Designing a minibinder against histidinol-phosphatase

The surface this binder covers on histidinol-phosphatase, an enzyme from the Terrabacteria group, is a patch of loops and helices where prolines and other nonpolar residues lie among charged side chains. The binder has 82 residues and faces the patch mainly with its third and fourth helices.

Target sequence: MLLPDYHIHTCRCGHATGEMKEYVERAIELGLPEIGFADHLPMYWLAEKERDPGIAMTSEQLPEYVAEVEKLRAANPEIPIRLGIEADYIPGREAELEKILKAYPFDYVLGSIHFIDGWGFDNPAYIDRYRHCDLDALYRRYFQLLQQAAQSRLFDIMAHPDLIKKFGYKPQGDVQGVYEETARVFAETGVCVEINTAGLRAPVEEMYPSFGFLQACRNHGVSVTTGSDAHTPEQVGYQFDKALELITKVGYTKVSLV

Starting binder: MKLSEEEIKEILNKIPELYEELGDEVKEVIIEVAELIPKFPHHGNYDPIWEYFAEKLKDKMPHKELFELFVAVMKEVEKRLQ

Predicted structure:
């Protein structure tokens, strides 16, 4: 079973490095069956002055990104290259997101939860919030948002779907019920779940999603795919041997291609 | 942005007061990270610095304690950049 990499960033997001062709060259070297770029969609829910060009593409960079992916696809017939995008889900802003997504011929859209009610929870600068909150309630809120994102039907793949664990803060209560409920919502909405290997580089040192969550997804018939969340060419396909072990252990016999 | 030599020295003095006595190798990596953080102007970009810190020091303490140390260093650096 060969694993695609559908979660690859570019320097246009302001925090990844290397030219896009270098990412393609690495993918070919590794013998990946196909790849897709999925850089950060502009921060559409914020006023222009509030947008951080070190987190996501600017509005001007988005069409440049699309054009470069199409150019690389044409120049590299030996490997399929898909045009993707990683889009933040912000409740109440679905119409604005939909308008942007319809403006470009994306082959797939990754849906991400990076903010909980305005809090950038995966940013170390805001780590203190974890130390002062009810982690059981935090996890219920995170997964509620994740379910809402799936129910919006704006996304094809739910990226790093338990990112809330990135810094190792975990609830005391049993989370398996939340995993089962979320997997049911994923199945009902038809989204694919992403296995994201960047969690092995995070403080938690765990792939996204956890075994229990992925097992719930498998048991509900949710399809699976893979991404490295690469921000350098060397990170393309990062630890996909570990991703394959997890997929096989849970009982998946295939991964989804876009 | 850049920290002065005096500010780096203050960070090195403060961090051991918050944690157990740190060996020379750990202190050297703290210096490197303290010099790198001011060069990363964007929040959320600290992942590459964390990844460097963790890789260099993974055999020195449990990963969870290593992240707490990283956060302490990050906070001392940012405090001095105000």
């Amino acid at each position: 079973m060969l694993l695609p990499d559908y979660h690859i960033h570019t320097c246009r997001c302001g925090h990844a490095t290397g030219e896009m062709k270098e990412y393609v060259e690495r993918a070919i070297e590794l013998g990946l069956p196909e790849i897709g770029f999925a850089d950060h969609l502009p921060m559409y829910w914020l006023a222009e002055k509030e947008r951080d060009p070190g987190i996501a593409m600017t509005s001007e960079q988005l069409p440049e990104y699309v054009a470069e992916v199409e150019k690389l696809r044409a120049a590299n017939p030996e490997i399929p290259i898909r045009l993707g995008i990683e889009a933040d889900y912000i409740p109440g802003r679905e119409a604005e997101l939909e308008k942007i997504l319809k403006a470009y011929p994306f082959d797939y859209v990754l849906g991400s939860i990076h903010f909980i009610d305005g809090w950038g929870f995966d940013n170390p600068a805001y780590i203190d919030r974890y130390r002062h909150c009810d982690l059981d309630a935090l996890y219920r809120r995170y997964f509620q948002l994740l379910q809402q994102a799936a129910q919006s039907r704006l996304f094809d793949i739910m990226a790093h779907p338990d990112l809330i664990k990135k810094f190792g803060y975990k609830p005391q209560g049993d989370v398996q019920g939340v995993y089962e409920e979320t997997a049911r919502v994923f199945a009902e909405t038809g989204v694919c779940v992403e296995i994201n290997t960047a969690g092995l580089r995070a403080p938690v040192e765990e792939m996204y999603p956890s075994f229990g969550f992925l097992q719930a997804c498998r048991n509900h018939g949710v399809s699976v795919t893979t991404g490295s969340d690469a921000h350098t060419p060397e990170q393309v396909g990062y630890q996909f041997d570990k991703a394959l072990e997890l997929i096989t252990k849970v009982g998946y016999t295939k991964v989804s291609l876009v | 942005m850049k920290l002065s030599e005096e500010e780096i020295k203050e960070i090195l003095n403060k961090i051991p007061e918050l944690y157990e006595e740190l060996g020379d190798e750990v202190k050297e990596v703290i210096i490197e990270v303290a010099e790198l953080i001011p060069k990363f102007p964007h929040h959320g970009n600290y992942d590459p610095i964390w990844e460097y810190f963790a890789e260099k020091l993974k055999d020195k303490m449990p990963h969870k304690e290593l992240f707490e140390l990283f956060v302490a260093v990050m906070k001392e650096v940012e405090k001095r950049l105000q």

Every structure and effect described here is computed by modelling the complex, and none is measured. Each design is compared with the reference, the best binder up to that point, and all replacements are in the binder.

1. Problem: What does D47E+H63F do to binding? Solution: Predicted binding is reduced. In helix 3, E47 keeps the salt bridge that D47 makes with target K166. In helix 4, H63 rests against target P203 and E205, and F63 extends that contact to R201 and A202. A nonpolar ring may suit this partly polar site poorly, or the longer acid may fit less well, but the two effects cannot be separated. The starting binder remains the reference.

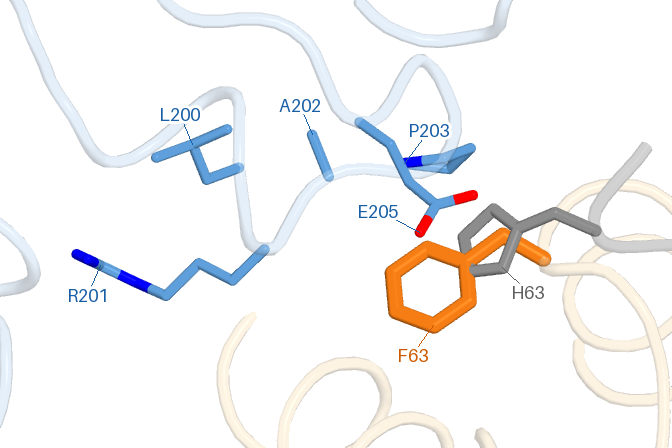
H63F near target R201, A202, P203 and E205, with the old side chain gray, the new one orange and target residues blue. In every panel, a dashed line is a polar contact in that particular model; the text counts only contacts that most of the models share.

2. Problem: Is M74L likely to gain or lose affinity? Solution: Likely neither. M74 in helix 4 lies against target P124, and the branched leucine reaches A125 as well. Binder Y46 and F67 also settle against P124. Either nonpolar side chain seems to suit this spot, and the replacement is not kept.

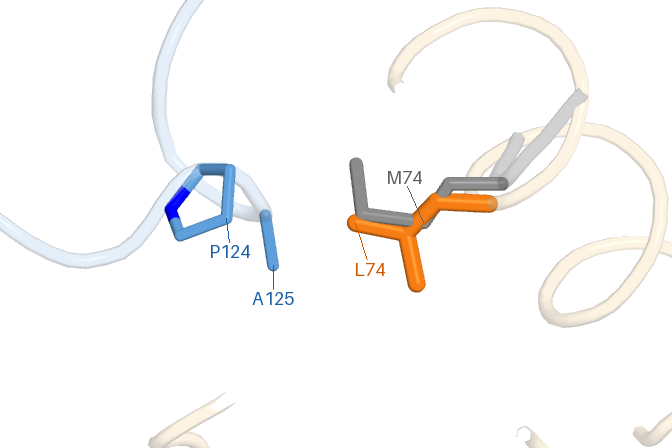
M74L beside target P124 and A125.

3. Problem: How does E51K affect target engagement? Solution: The prediction is essentially unchanged. E51 in helix 3 loses its packing and salt bridge with target R201, and K51 hydrogen-bonds to target H231 instead. The binder shifts, giving up the hydrogen bond from its W50 to the R201 backbone while its N45 and Y46 find target N123. The new contacts may offset the lost ones. The reference stands.

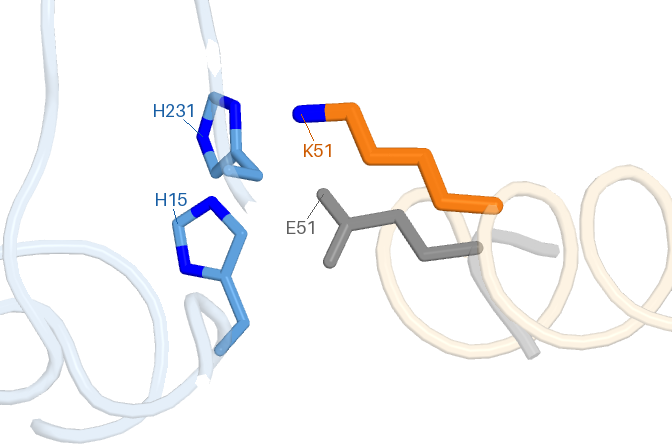
E51K near target H15 and H231, with the old binder laid onto the new pose.

4. Problem: What is the binding consequence of H43G+E51R+F67Y? Solution: Predicted binding is greatly reduced. The complex has no reliable modelled arrangement, so the new contacts are unknown. In the reference, H43 only grazes the target, E51 pairs with target R201, and F67 in helix 4 nestles against target I127, F167 and P203. A flexible glycine, a reversed charge or a hydroxyl in a nonpolar site could each contribute. The design is dropped.

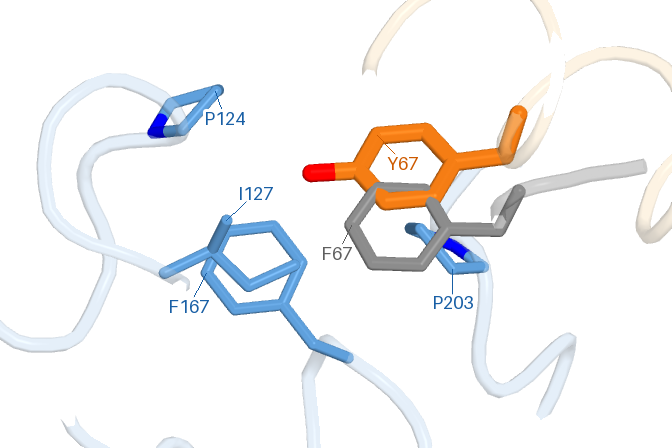
F67Y with target P124, I127, F167 and P203.

5. Problem: Should N45W raise or lower affinity? Solution: Predicted affinity holds. N45 in helix 3 touches target H15, and the much larger tryptophan spans both H15 and H231. There is room for the ring, but it brings no evident benefit, so N45 stays.

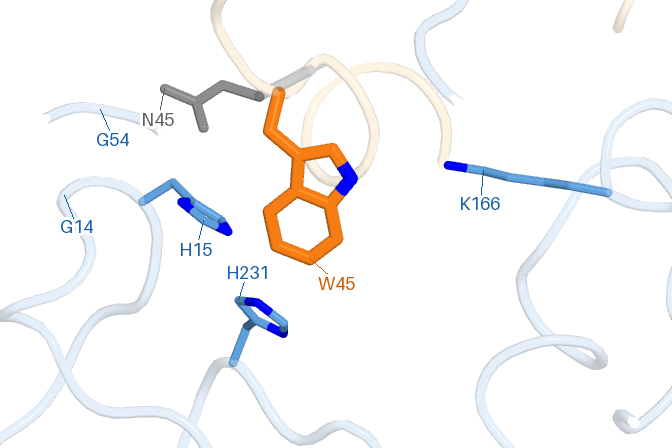
N45W near target H15 and H231.

6. Problem: What follows from H63R for target engagement? Solution: Engagement is predicted to be stronger. Where H63 simply leans on target P203 and E205, arginine forms a salt bridge with E205 and hydrogen-bonds to the backbone of R201, A202 and P203. Binder Y46 also gains contact with target P124. A long, positive hydrogen-bond donor suits backbone carbonyls beside an acid, and this probably explains the gain. This design becomes the reference.

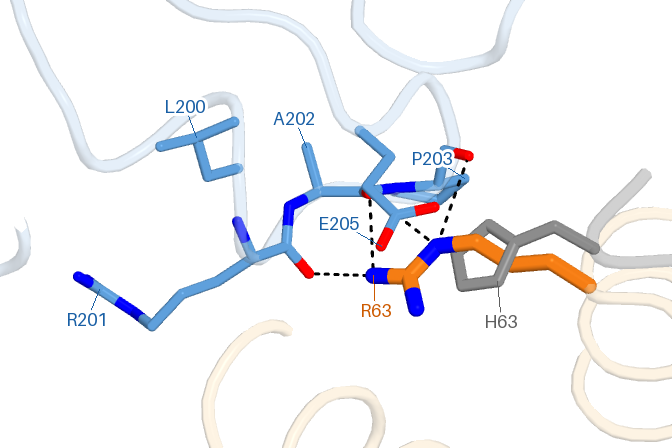
H63R beside target R201, A202, P203 and E205.

7. Problem: How does binding respond to H43Q? Solution: Modelled binding is about the same. In the current reference, H43 in helix 3 makes a backbone hydrogen bond to target N123 and also hydrogen-bonds to target Y126. Glutamine holds no lasting contact, which suggests that those bonds contribute little overall. The replacement is not carried forward.

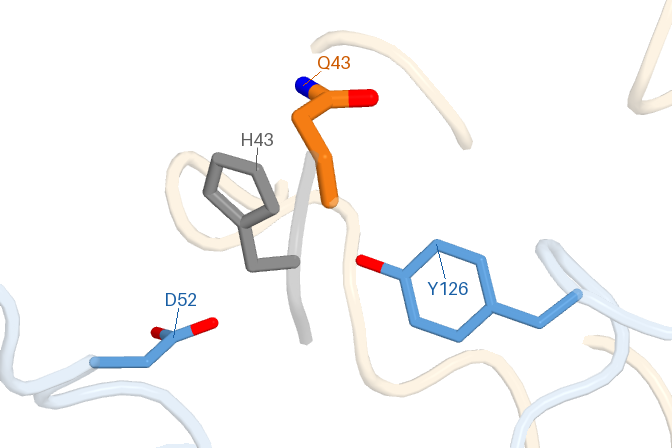
H43Q near target D52 and Y126.

8. Problem: Is E20P+M74L+E78L likely to gain or lose affinity? Solution: A gain is predicted. Loop position 20 has no persistent target contact as either residue. L74 covers target P124 and A125, as M74 does in this reference, and position 78 in helix 4 only brushes A125 before and after. Binder F67 gains contact with P124. Proline might stiffen the loop, and leucine might suit the nonpolar edge better than glutamate. M74L alone was neutral on the earlier reference, and no single replacement can take the credit. All three enter the reference.

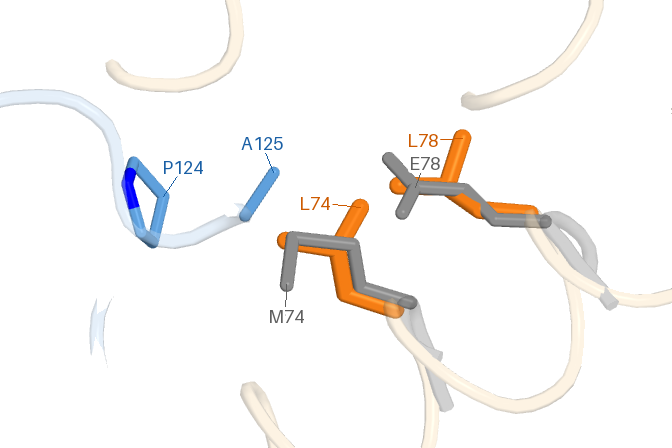
M74L and E78L beside target P124 and A125.

9. Problem: What does H42Y mean for target engagement? Solution: Probably no change, according to the prediction. H42, in the loop before helix 3, rests on target G54, and tyrosine also reaches target G14 and H15. As at position 45, a larger ring covers more surface without a clear return. H42 stays.

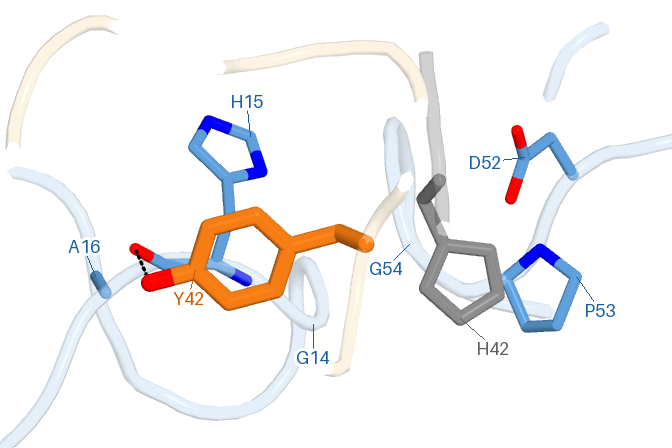
H42Y near target G14, H15 and G54.

10. Problem: What does Y46G+E51R do to binding? Solution: Predicted binding falls sharply. Glycine removes the helix 3 ring that lies on target P124 and scarcely reaches the target itself. R51 gives up the salt bridge to target R201 and a hydrogen bond to target Q235, placing its positive charge near R201. Binder F67 loses P124, although L78 settles onto target A125. Lost packing, a looser helix and repulsion are all plausible causes, but E51K was tolerated earlier, so charge reversal alone is an incomplete explanation. Neither replacement is kept.

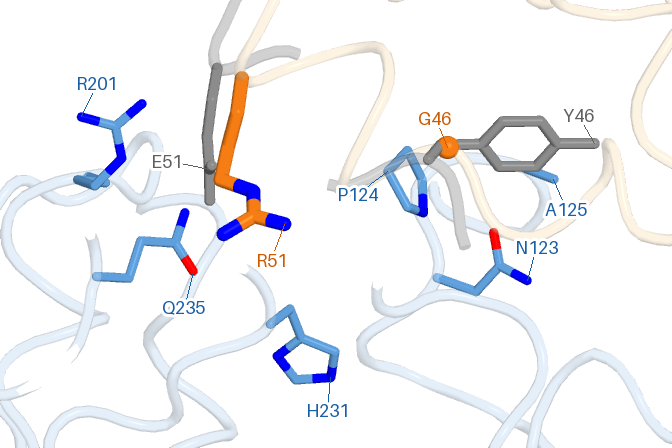
Y46G and E51R with target N123, P124, R201 and Q235.

11. Problem: Should M1G raise or lower affinity? Solution: Affinity is expected to hold. Neither methionine nor glycine at the binder's N-terminus makes a sustained contact with the target, so the interface has little to lose. The reference is unchanged.

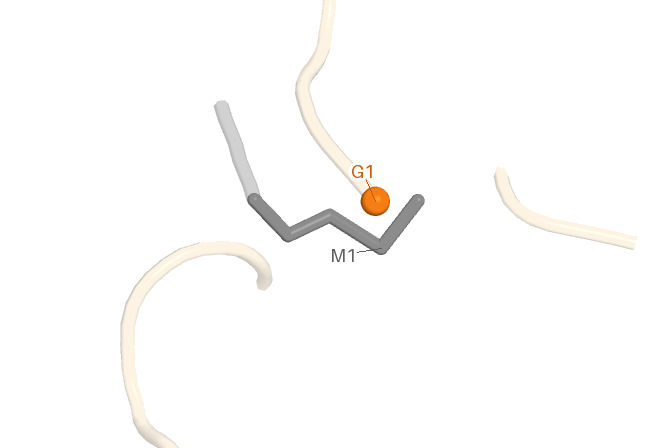
M1G, with no target residue close enough to be drawn.

12. Problem: How does P16V+L36K affect target engagement? Solution: Predicted engagement is stronger. Position 16 in helix 1 and position 36 in helix 2 have no steady hold on the target before or after, so contacts do not explain the gain. Removing a proline may regularise helix 1, and lysine may suit a solvent-facing position, but both ideas are conjecture. The pair joins the reference.

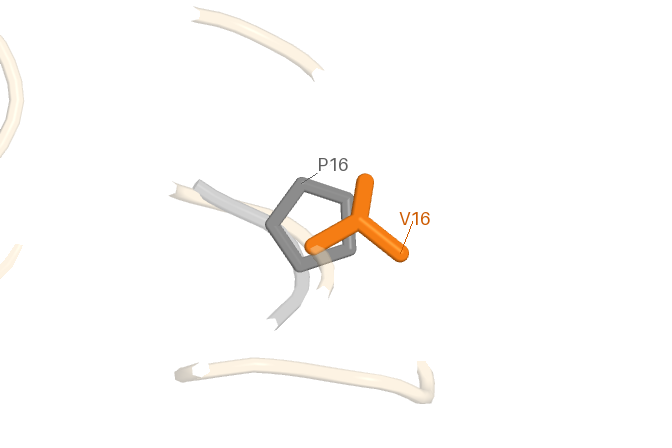
P16V, with no target residue near enough to appear.

13. Problem: What is the binding consequence of K75Q? Solution: Predicted binding is essentially unaltered. K75 in helix 4 forms a salt bridge with target D128 but sits near the like charge of target R131. Neutral glutamine hydrogen-bonds to D128, while binder L74 loses touch with target A125. Giving up both attraction and repulsion may be an even trade. K75 stays.

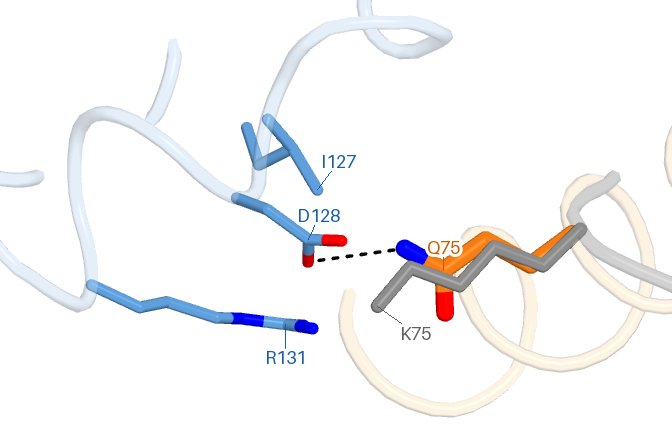
K75Q near target D128 and R131.

14. Problem: Is Y46F+P62S+K75Q likely to gain or lose affinity? Solution: Likely neither. F46 lies on target P124 just as tyrosine does, and loop position 62 makes no regular target contact as proline or serine. Q75 again trades the salt bridge with target D128 for a hydrogen bond, and binder L74 again loses target A125. None of these replacements is kept.

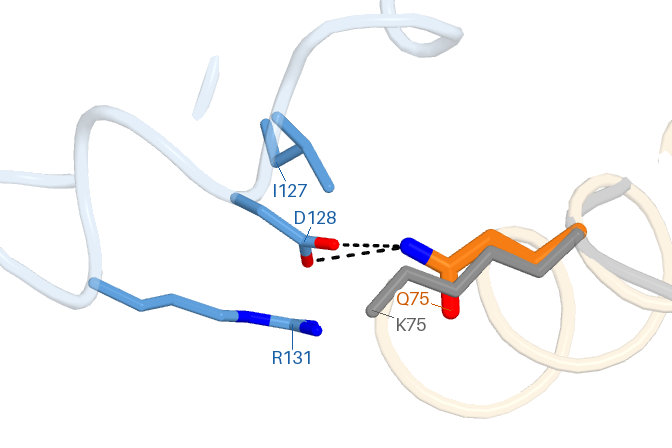
K75Q with target I127, D128 and R131.

15. Problem: What follows from P38A for target engagement? Solution: No real change is predicted. Position 38 in helix 2 makes no lasting target contact either way, though binder E51 picks up a hydrogen bond to target Q235. Removing a helical proline is evidently no guarantee of a gain, and the reference stands.

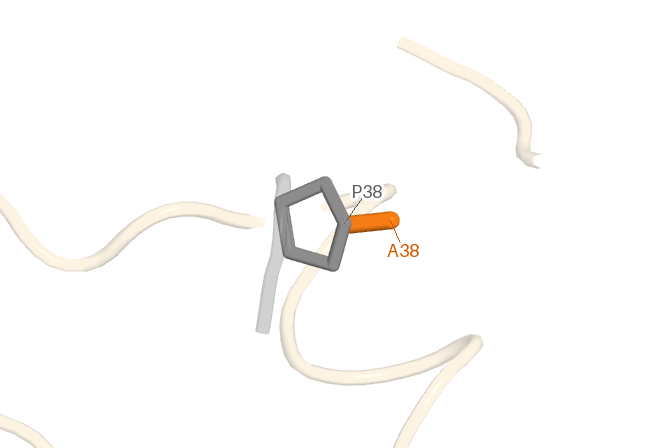
P38A, with no target residue within drawing range.

16. Problem: How does binding respond to K9Q+Y46F? Solution: Modelled binding stays about the same. Position 9 in helix 1 does not engage the target as either residue. F46 keeps the contact with target P124 and adds N123, which suggests that the tyrosine hydroxyl is dispensable. Neither replacement is carried forward.

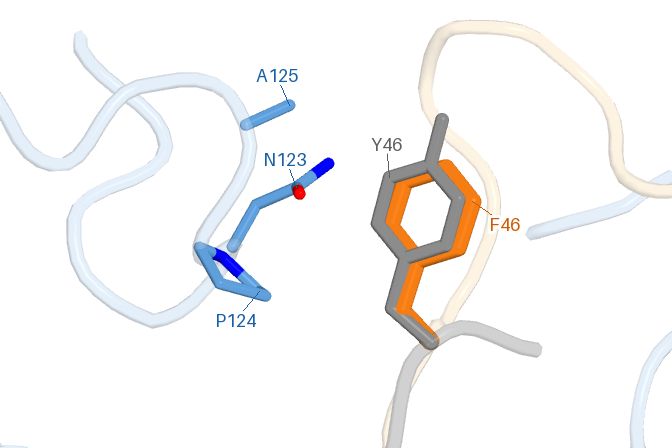
Y46F beside target N123, P124 and A125.

The best binder overall is design 12, carrying P16V+E20P+L36K+H63R+M74L+E78L. It is predicted to bind far better than the starting binder, and its interface is modelled with confidence.

Final binder: MKLSEEEIKEILNKIVELYPELGDEVKEVIIEVAEKIPKFPHHGNYDPIWEYFAEKLKDKMPRKELFELFVAVLKEVLKRLQ

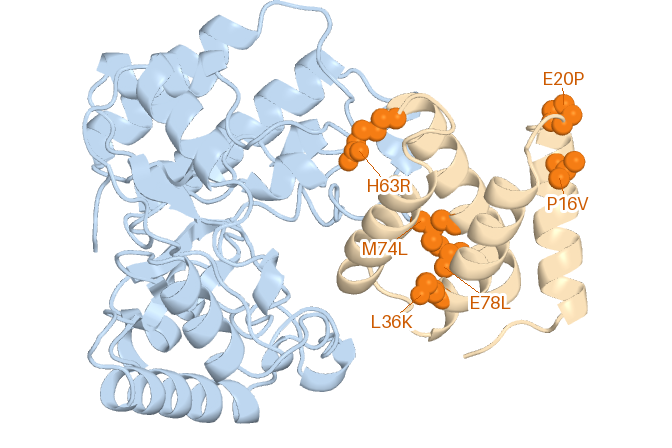
The whole final complex, with the target pale blue, the binder pale orange and side chains that differ from the start as orange spheres.

What does this target want? The predictions favor arginine at binder position 63, facing target E205 and the backbone from R201 to P203. This is the only gain traced to a single replacement. They also favor a nonpolar face along helix 4: F67 against target P124, I127, F167 and P203, V71 on I127, and L74 and L78 over the P124 and A125 patch. Position 46 takes an aromatic ring on target P124, either tyrosine or phenylalanine.

Around this face, binder D47 pairs with target K166, and W50 lies on target P203 while hydrogen-bonding to the R201 backbone. Binder E51 pairs with target R201, though lysine is tolerated with a shifted pose. Position 75 accepts lysine or glutamine opposite target D128.

The predictions discourage D47E+H63F and, much more strongly, the combinations that join E51R to Y46G or to H43G+F67Y, without singling out a culprit. Larger rings at positions 42 and 45 offer no predicted benefit, whereas replacements away from the interface sometimes do.